# Mutating an antibody Fv against BolA-like protein 2

The target is BolA-like protein 2 from Laurasiatheria.

Target sequence: MELSAEYLREKLQRDLEAEHVEVEDTTPNRCASSFRVLVVSAKFEGKPLLQRHRLVNTCLAEELLHIHAFEQKTLTPEQWAREQQK

Starting Fv, with heavy and light chains each numbered sequentially: VH: QVQLVQSGAEVKKPGASVKVSCKASGYNLLYALIHWVRQAPGQGLEWMGRILLKDGSTKYAPRLQDRVTMTRDTSTSTVYMELSSLRSEDTAVYYCARSSHNHRFYWGQGTTVTVSS VL: DVVMTQSPLSLPVTLGQPASISCKSSQSLLSYFGNNRLNWFQQRPGQSPRRLIYEASNRVSGVPDRFSGSGSGTDFTLKISRVEAEDVGVYYCMQDLHSTITFGQGTRLEIK

Predicted structure:
Amino acid sequence: MELSAEYLREKLQRDLEAEHVEVEDTTPNRCASSFRVLVVSAKFEGKPLLQRHRLVNTCLAEELLHIHAFEQKTLTPEQWAREQQK
Amino acid sequence: QVQLVQSGAEVKKPGASVKVSCKASGYNLLYALIHWVRQAPGQGLEWMGRILLKDGSTKYAPRLQDRVTMTRDTSTSTVYMELSSLRSEDTAVYYCARSSHNHRFYWGQGTTVTVSS
Amino acid sequence: DVVMTQSPLSLPVTLGQPASISCKSSQSLLSYFGNNRLNWFQQRPGQSPRRLIYEASNRVSGVPDRFSGSGSGTDFTLKISRVEAEDVGVYYCMQDLHSTITFGQGTRLEIK
Repeated sequence: MELSAEYLREKLQRDLEAEHVEVEDTTPNRCASSFRVLVVSAKFEGKPLLQRHRLVNTCLAEELLHIHAFEQKTLTPEQWAREQQK
Repeated sequence: QVQLVQSGAEVKKPGASVKVSCKASGYNLLYALIHWVRQAPGQGLEWMGRILLKDGSTKYAPRLQDRVTMTRDTSTSTVYMELSSLRSEDTAVYYCARSSHNHRFYWGQGTTVTVSS
Repeated sequence: DVVMTQSPLSLPVTLGQPASISCKSSQSLLSYFGNNRLNWFQQRPGQSPRRLIYEASNRVSGVPDRFSGSGSGTDFTLKISRVEAEDVGVYYCMQDLHSTITFGQGTRLEIK
């Protein structure tokens, strides 16, 4: 089985109703699959960071069994709008 | 090796629907997104949407979302694109396509759909 | 939707001479992680398209090194250093930063 950035982006966008998702494949040559993700979703509003990350981890529970390293950035739409003004 | 084989040419009247099939084979099929792209005669490429074979989830181009439906049959590794309420401007070659981790974009042979009164 | 605008739309070129095609996007294609989600496709007469360039500047394996891509943000360029007869066709830029894909209107390259 080979996970792709395109698949992860689609799954995160659908399951978290995200307004924006970016996925980067960070796999080093001799390692198992690694990814970093940006997820922008209203479902993160009012939630502390740990709860936001748990929402992502629950969404990808099956996939994470096959991912060696996984980094995530979880933003509300308001946080994302501020990020884009920098 | 990745291969996408599409159903044959279709001639339709305005107001009808068309359903084009795309049989996929090769590496990592369940996790692939299958895109549909059309090209009217002498015109450019227009992305219509895509479907994930694994669970049938879809995303459609906003301009077409009211008329396009994509489905799949995992037992035959086949995806389908149905376009309803056909108009003459829907006359085009319809392609299915998928990306791969080698950064190639694999295309079916195309299906000509002609809409004429 | 991200609108992709190509220029020129028709590009006659003498064999062996360079060619340059511009693509501008209505929104930045620079990802949060610092890569540009801009692709170039070639469609030869009577054929399905093929990808030439991904992430603005990376050639797909098997694409001749006379093809190069450059640019960042909203302005991108495809260059052919020495046009050959087999380069005739239509060239499209395409963005895939979002799950909704959009193509430029195409640039027809012809030998004059």

All structures here, and all verdicts on whether binding rises, falls or holds, are computed rather than measured.

## Light F33E + R37F

Q: The starting design is the first template. Its light Phe33 lies against target Glu22, Glu24, Arg36, Val37 and Leu38, and light Arg37 sits near the like-charged target Arg9. Is binding preserved, improved or reduced following F33E + R37F?

A: Greatly reduced, by prediction, so the template stays. The mutant cannot be placed reliably on the target, leaving its contacts unknown. Glutamate plausibly sacrifices the ring's packing and repels the two target glutamates, though R37F may contribute.

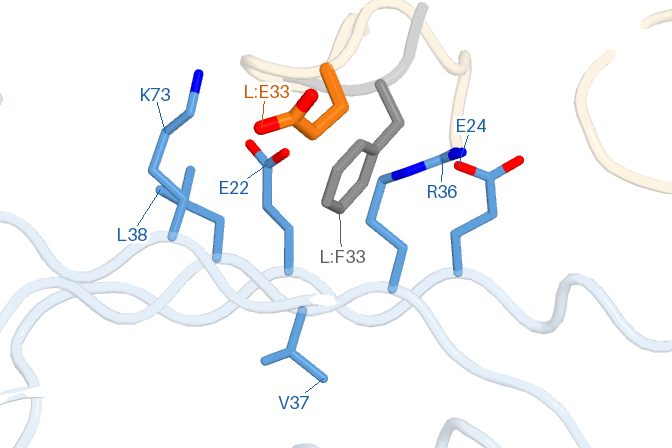
Light F33E near target Glu22, Glu24, Arg36 and Leu38, with the old side chain gray, the new one orange and target residues blue. The close-ups each come from a single predicted structure, whose polar contacts are dashed; the description keeps to bonds found in a majority of the models.

## Light Y32N + N35K

Q: Light Tyr32 rests on target Leu38, Lys73 and Trp80 and makes a backbone hydrogen bond to Glu22. Light Asn35 grazes target Glu24. Does this mutant bind more tightly than the template?

A: No; predicted binding is far weaker. Light Asn32 adds a hydrogen bond to target Glu22 but leaves Lys73, and light Lys35 meets target Glu24. Light Leu97 also loses target Arg9 and Glu22. The polar additions probably cannot replace a broad aromatic ring.

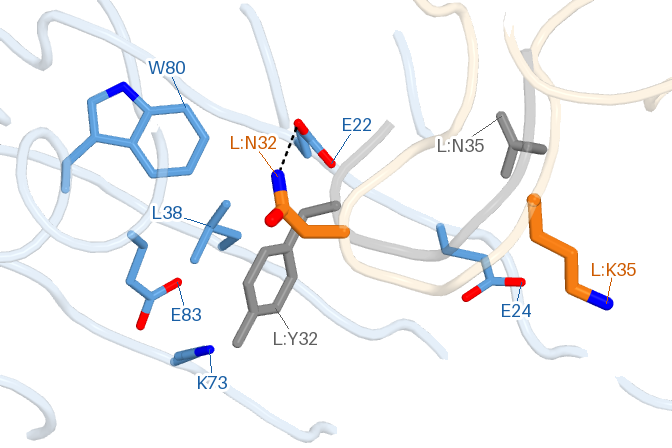
Light Y32N + N35K beside target Glu22, Glu24, Leu38, Lys73 and Trp80.

## Heavy S57D + light L97F

Q: Heavy Ser57 hydrogen-bonds to target Glu10 and Arg14. Light Leu97 touches target Glu22 and makes a backbone hydrogen bond to Arg9. Is this mutant likely to gain or lose affinity?

A: It is predicted to gain, and becomes the template. Heavy Asp57 forms a salt bridge with target Arg14, heavy Lys59 gains one with target Glu10, and light Phe97 covers target His20 and Glu22. Charge pairing and wider packing may both help.

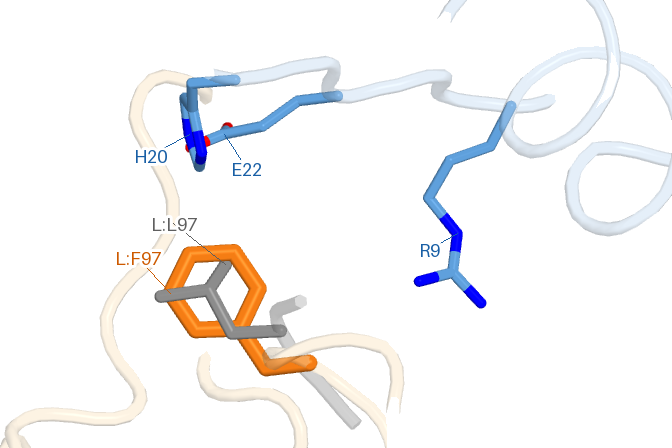
Light L97F beside target Arg9, His20 and Glu22.

## Heavy Y31W + light F33V

Q: Heavy Tyr31 contacts target Met1, Leu3 and Tyr7, while light Phe33 spans the target strands bearing Glu22 and Leu38. Could you say whether these mutations favour binding?

A: No, they are predicted to be highly unfavourable and are dropped. Heavy Trp31 trades target Met1 for Glu62, Glu63 and His66. Light Val33 offers only a backbone hydrogen bond to target Glu22. Light Tyr32 gains hydrogen bonds but loses packing, and light Asn35 and Phe97 shed contacts. Valine is probably too small to replace the ring, although the tryptophan may share the blame.

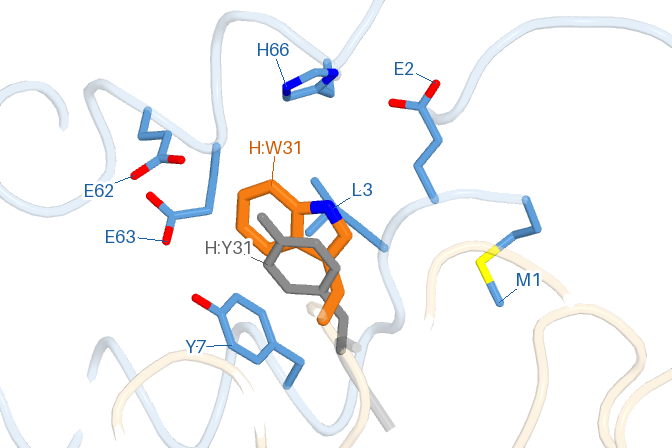
Heavy Y31W among target Met1, Leu3, Tyr7, Glu62, Glu63 and His66.

## Heavy H101Y + light S31K + light R37A

Q: Heavy His101 touches and hydrogen-bonds to target Glu2. Light Ser31 and Arg37 only brush target Glu22 and Val23, respectively. Is this mutant a stronger binder than the template?

A: No, it is modelled as equivalent and not kept. Heavy Tyr101 repeats the histidine's contacts, and light Ala37 has no lasting partner. Light Lys31 settles against target Glu22 as light Phe33 loses it, perhaps an even trade.

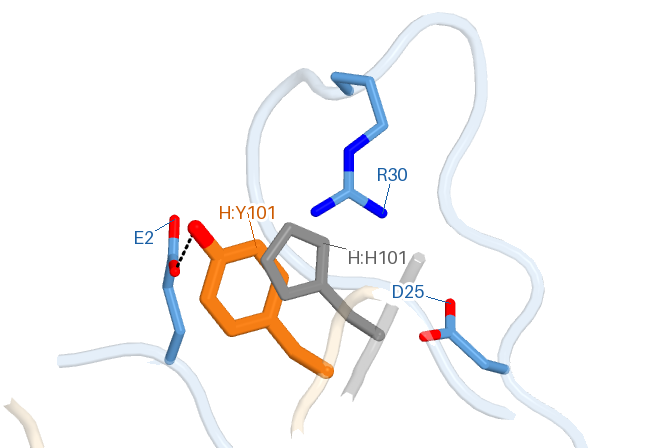
Heavy H101Y near target Glu2, Asp25 and Arg30.

## Heavy H101R + light R37M + light F97H

Q: Heavy His101 engages target Glu2, light Arg37 skims target Val23, and light Phe97 covers target His20 and Glu22. What is the verdict: tighter, looser or the same binding?

A: The same, as computed, so the template stands. Heavy Arg101 forms a salt bridge with target Asp25 and hydrogen-bonds to Thr27, Ser33 and the Leu3 backbone. Light Met37 makes no stable contact, and light His97 scarcely reaches target Glu22. Gains and losses may cancel, or the new polar bonds may merely repay the cost of displacing water.

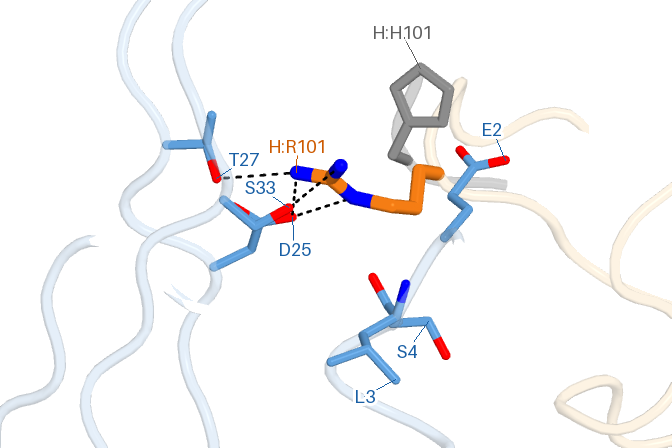
Heavy H101R among target Glu2, Leu3, Ser4, Asp25, Thr27 and Ser33.

## Heavy Y27L + light F97N

Q: Heavy Tyr27 leans on target Glu2, and light Phe97 on target His20 and Glu22. Is binding preserved, improved or reduced following these mutations?

A: Reduced, in the prediction, and neither is kept. Heavy Leu27 hardly meets target Glu2, light Asn97 has no steady partner, and heavy Asn28 loses its hydrogen bond to the Glu2 backbone. Removing both rings probably thins the packing at two sites at once.

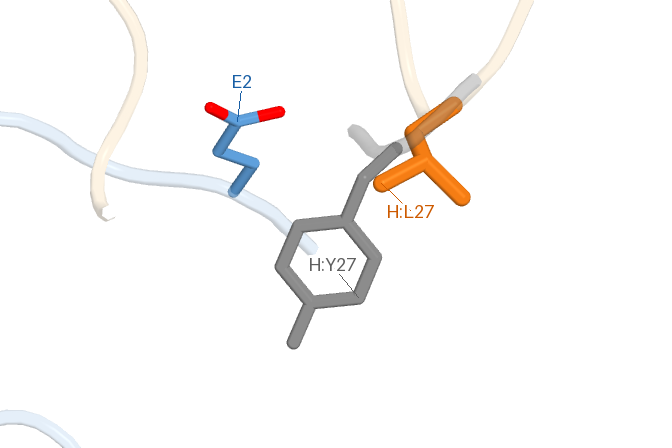
Heavy Y27L beside target Glu2.

## Heavy N28D + L33V + S99N

Q: Heavy Asn28 touches target Met1 and Glu2, bonding to the latter's backbone. Heavy Leu33 sits on target Glu6, Tyr7 and Glu10, and heavy Ser99 hydrogen-bonds to Glu6. Does this mutant bind more tightly than the template?

A: Yes, it is predicted to, and all three mutations carry forward. Heavy Asp28 keeps only target Met1, and heavy Val33 releases target Glu10, which heavy Leu52 now contacts. Heavy Asn99 both bonds to and packs against target Glu6. A better fit along this target helix is plausible, but no single mutation can be credited.

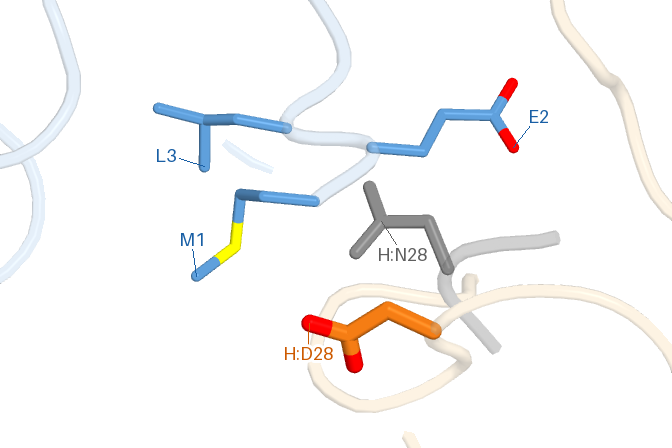
Heavy N28D beside target Met1, Glu2 and Leu3.

## Light H98F + I101Y

Q: Light His98 makes a backbone hydrogen bond to target Arg9, while light Ile101 has no regular target contact. Is this mutant likely to gain or lose affinity?

A: Likely neither; predicted affinity holds, as does the template. Light Phe98 only grazes target Arg9. Light Tyr101 hydrogen-bonds to target Glu6 while heavy Asn99 lets go of it, suggesting that one donor simply replaces another.

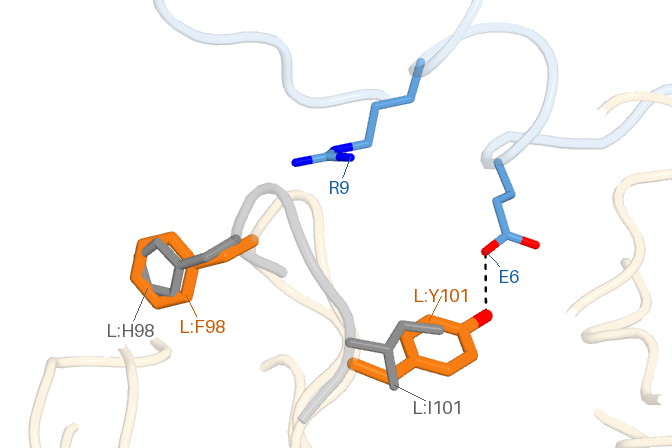
Light H98F + I101Y near target Glu6 and Arg9.

## Heavy N102D + light T100P

Q: Neither heavy Asn102 nor light Thr100 consistently touches the target. Could you say whether this pair of mutations is favourable?

A: It is predicted to be neutral and is set aside. Neither new residue engages the target, which probably explains the result, despite added backbone hydrogen bonds between heavy His101 and target Leu3 and between light Phe33 and target Glu22.

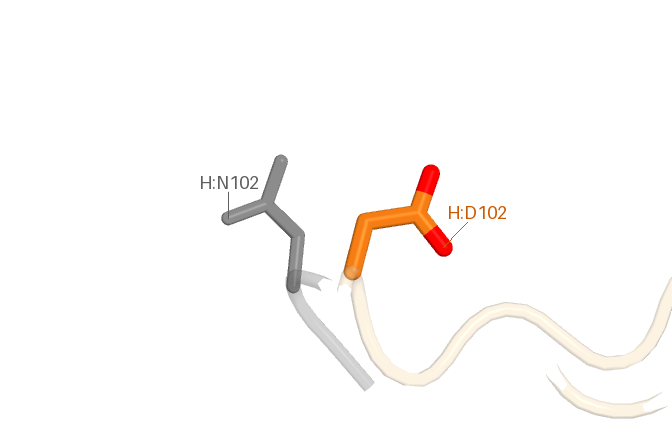
Heavy N102D, with no target residue near enough to draw.

## Heavy D28I + N99K

Q: Heavy Asp28 touches target Met1, and heavy Asn99 holds target Glu6 by packing and a hydrogen bond. Is this mutant a stronger binder than the template?

A: No, its computed binding is equivalent, and the template remains. Heavy Ile28 loses target Met1, while heavy Lys99 forms a salt bridge with target Glu6. The bridge may be worth little more than the bond it replaces.

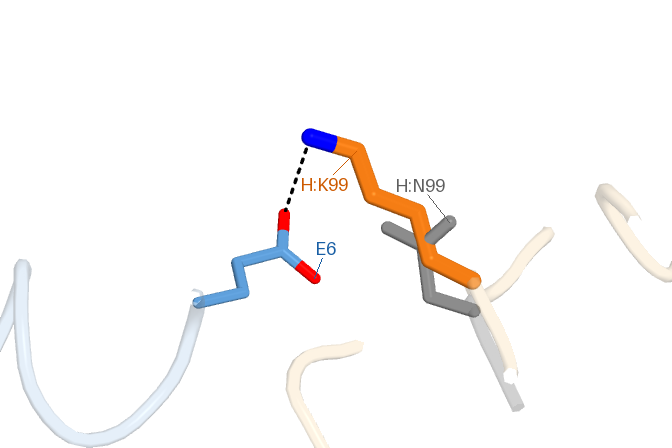
Heavy N99K beside target Glu6.

## Heavy H101K + light N35K + light I101Y

Q: In this template, heavy His101 only brushes target Glu2, light Asn35 hydrogen-bonds to target Glu24, and light Ile101 lacks a partner. Is the mutant's binding tighter, looser or the same?

A: The same, by prediction, so it is not adopted. Heavy Lys101 pairs with target Asp25, lies along Glu2 and bonds to the Leu3 backbone. Light Lys35 bridges to target Glu24, and light Tyr101 hydrogen-bonds to target Glu6. These contacts do not explain the lack of gain.

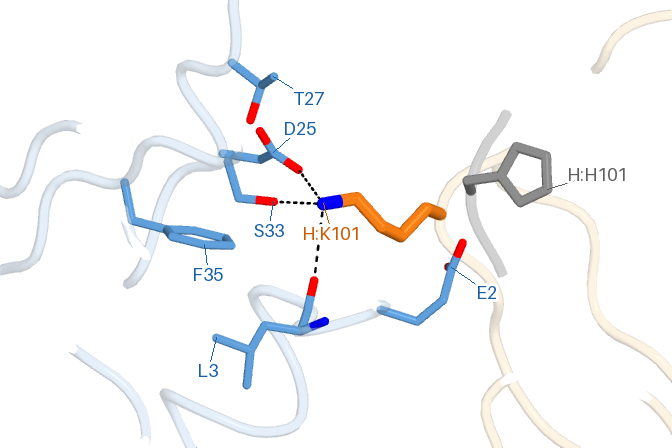
Heavy H101K near target Glu2, Leu3, Asp25 and Ser33.

## Heavy Y27H + light F97H

Q: Heavy Tyr27 now has no stable target contact. Light Phe97 covers target His20 and Glu22 and makes a backbone hydrogen bond to Arg9. Is binding preserved, improved or reduced with histidine at both positions?

A: Preserved, as modelled, and the template is unchanged. Heavy His27 stays unengaged, and light His97 keeps the backbone bond without the packing. That packing therefore seems dispensable here.

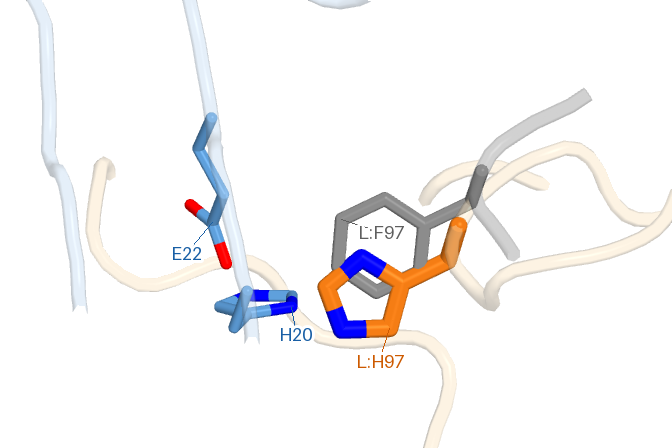
Light F97H beside target His20 and Glu22.

## Heavy Y27H + S100T

Q: Heavy Tyr27 and Ser100 both lack lasting target contacts. Does this mutant bind more tightly than the template?

A: No, predicted binding is essentially unchanged, and the template stays. Neither replacement engages the target. Heavy Asn99 loses its hydrogen bond to target Glu6, which suggests that this bond alone matters little.

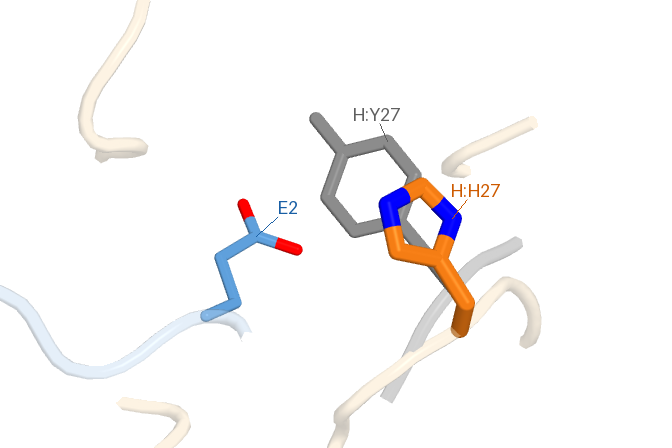
Heavy Y27H near target Glu2.

## Heavy L30T + H101K

Q: Heavy Leu30 has no consistent target contact, and heavy His101 just reaches target Glu2. Is this mutant likely to gain or lose affinity?

A: It is expected to gain, and becomes the template. Heavy Thr30 remains unengaged. Heavy Lys101 lies along target Glu2, makes backbone hydrogen bonds with Glu2 and Leu3, bridges to Asp25 and bonds to Ser33. Its long, positive side chain plausibly suits this acidic site. Yet H101K brings no predicted gain alongside light N35K + I101Y, so either those mutations offset it or L30T helps indirectly.

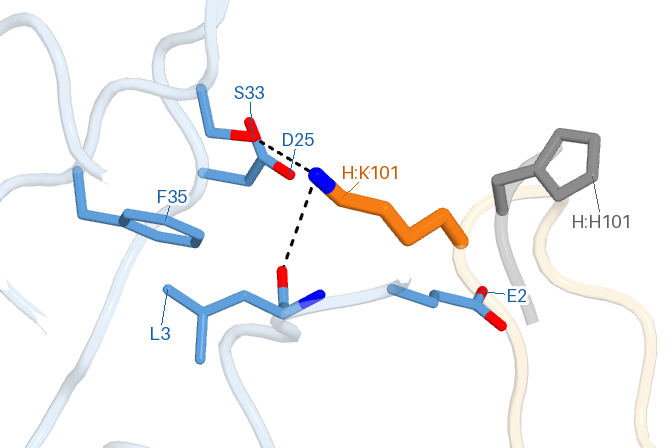
Heavy H101K among target Glu2, Leu3, Asp25, Ser33 and Phe35.

## The resulting design

The best design carries heavy N28D + L30T + L33V + S57D + S99N + H101K and light L97F. It is predicted to bind far better than the start, with a confidently modelled interface.

Its sequence: VH: QVQLVQSGAEVKKPGASVKVSCKASGYDLTYAVIHWVRQAPGQGLEWMGRILLKDGDTKYAPRLQDRVTMTRDTSTSTVYMELSSLRSEDTAVYYCARNSKNHRFYWGQGTTVTVSS VL: DVVMTQSPLSLPVTLGQPASISCKSSQSLLSYFGNNRLNWFQQRPGQSPRRLIYEASNRVSGVPDRFSGSGSGTDFTLKISRVEAEDVGVYYCMQDFHSTITFGQGTRLEIK

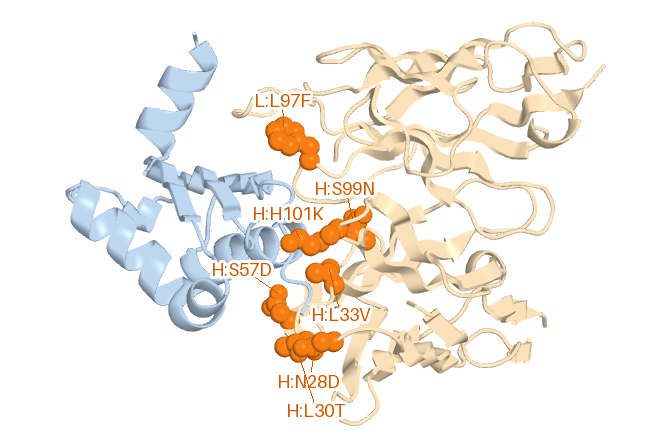
The whole final complex, with the target pale blue, the binder pale orange and side chains that differ from the start as orange spheres.

## What this target wants

The predictions favour aromatic rings at light 32 and 33, lying across the target's strands around Leu38. Every mutant that replaces either fares far worse, though each also carries another mutation.

On the target's helices, they favour complementary charges: heavy Arg50 and Lys59 face target Glu10, heavy Lys54 faces target Glu62, and heavy Asp55 and Asp57 face target Arg14. Heavy Tyr31, Val33 and Leu52 provide packing, while heavy His35 and Asn99 hydrogen-bond to target Glu6. Near the target's amino terminus, heavy Arg98 and Lys101 pair with target Glu2 and Asp25, respectively.

Light 97 accepts phenylalanine or histidine, whereas asparagine, combined with heavy Y27L, lowers predicted binding. Above all, the predictions argue against shrinking the rings at light 32 and 33, placing an acid beside target Glu22 and Glu24, or assuming that every added salt bridge brings a gain.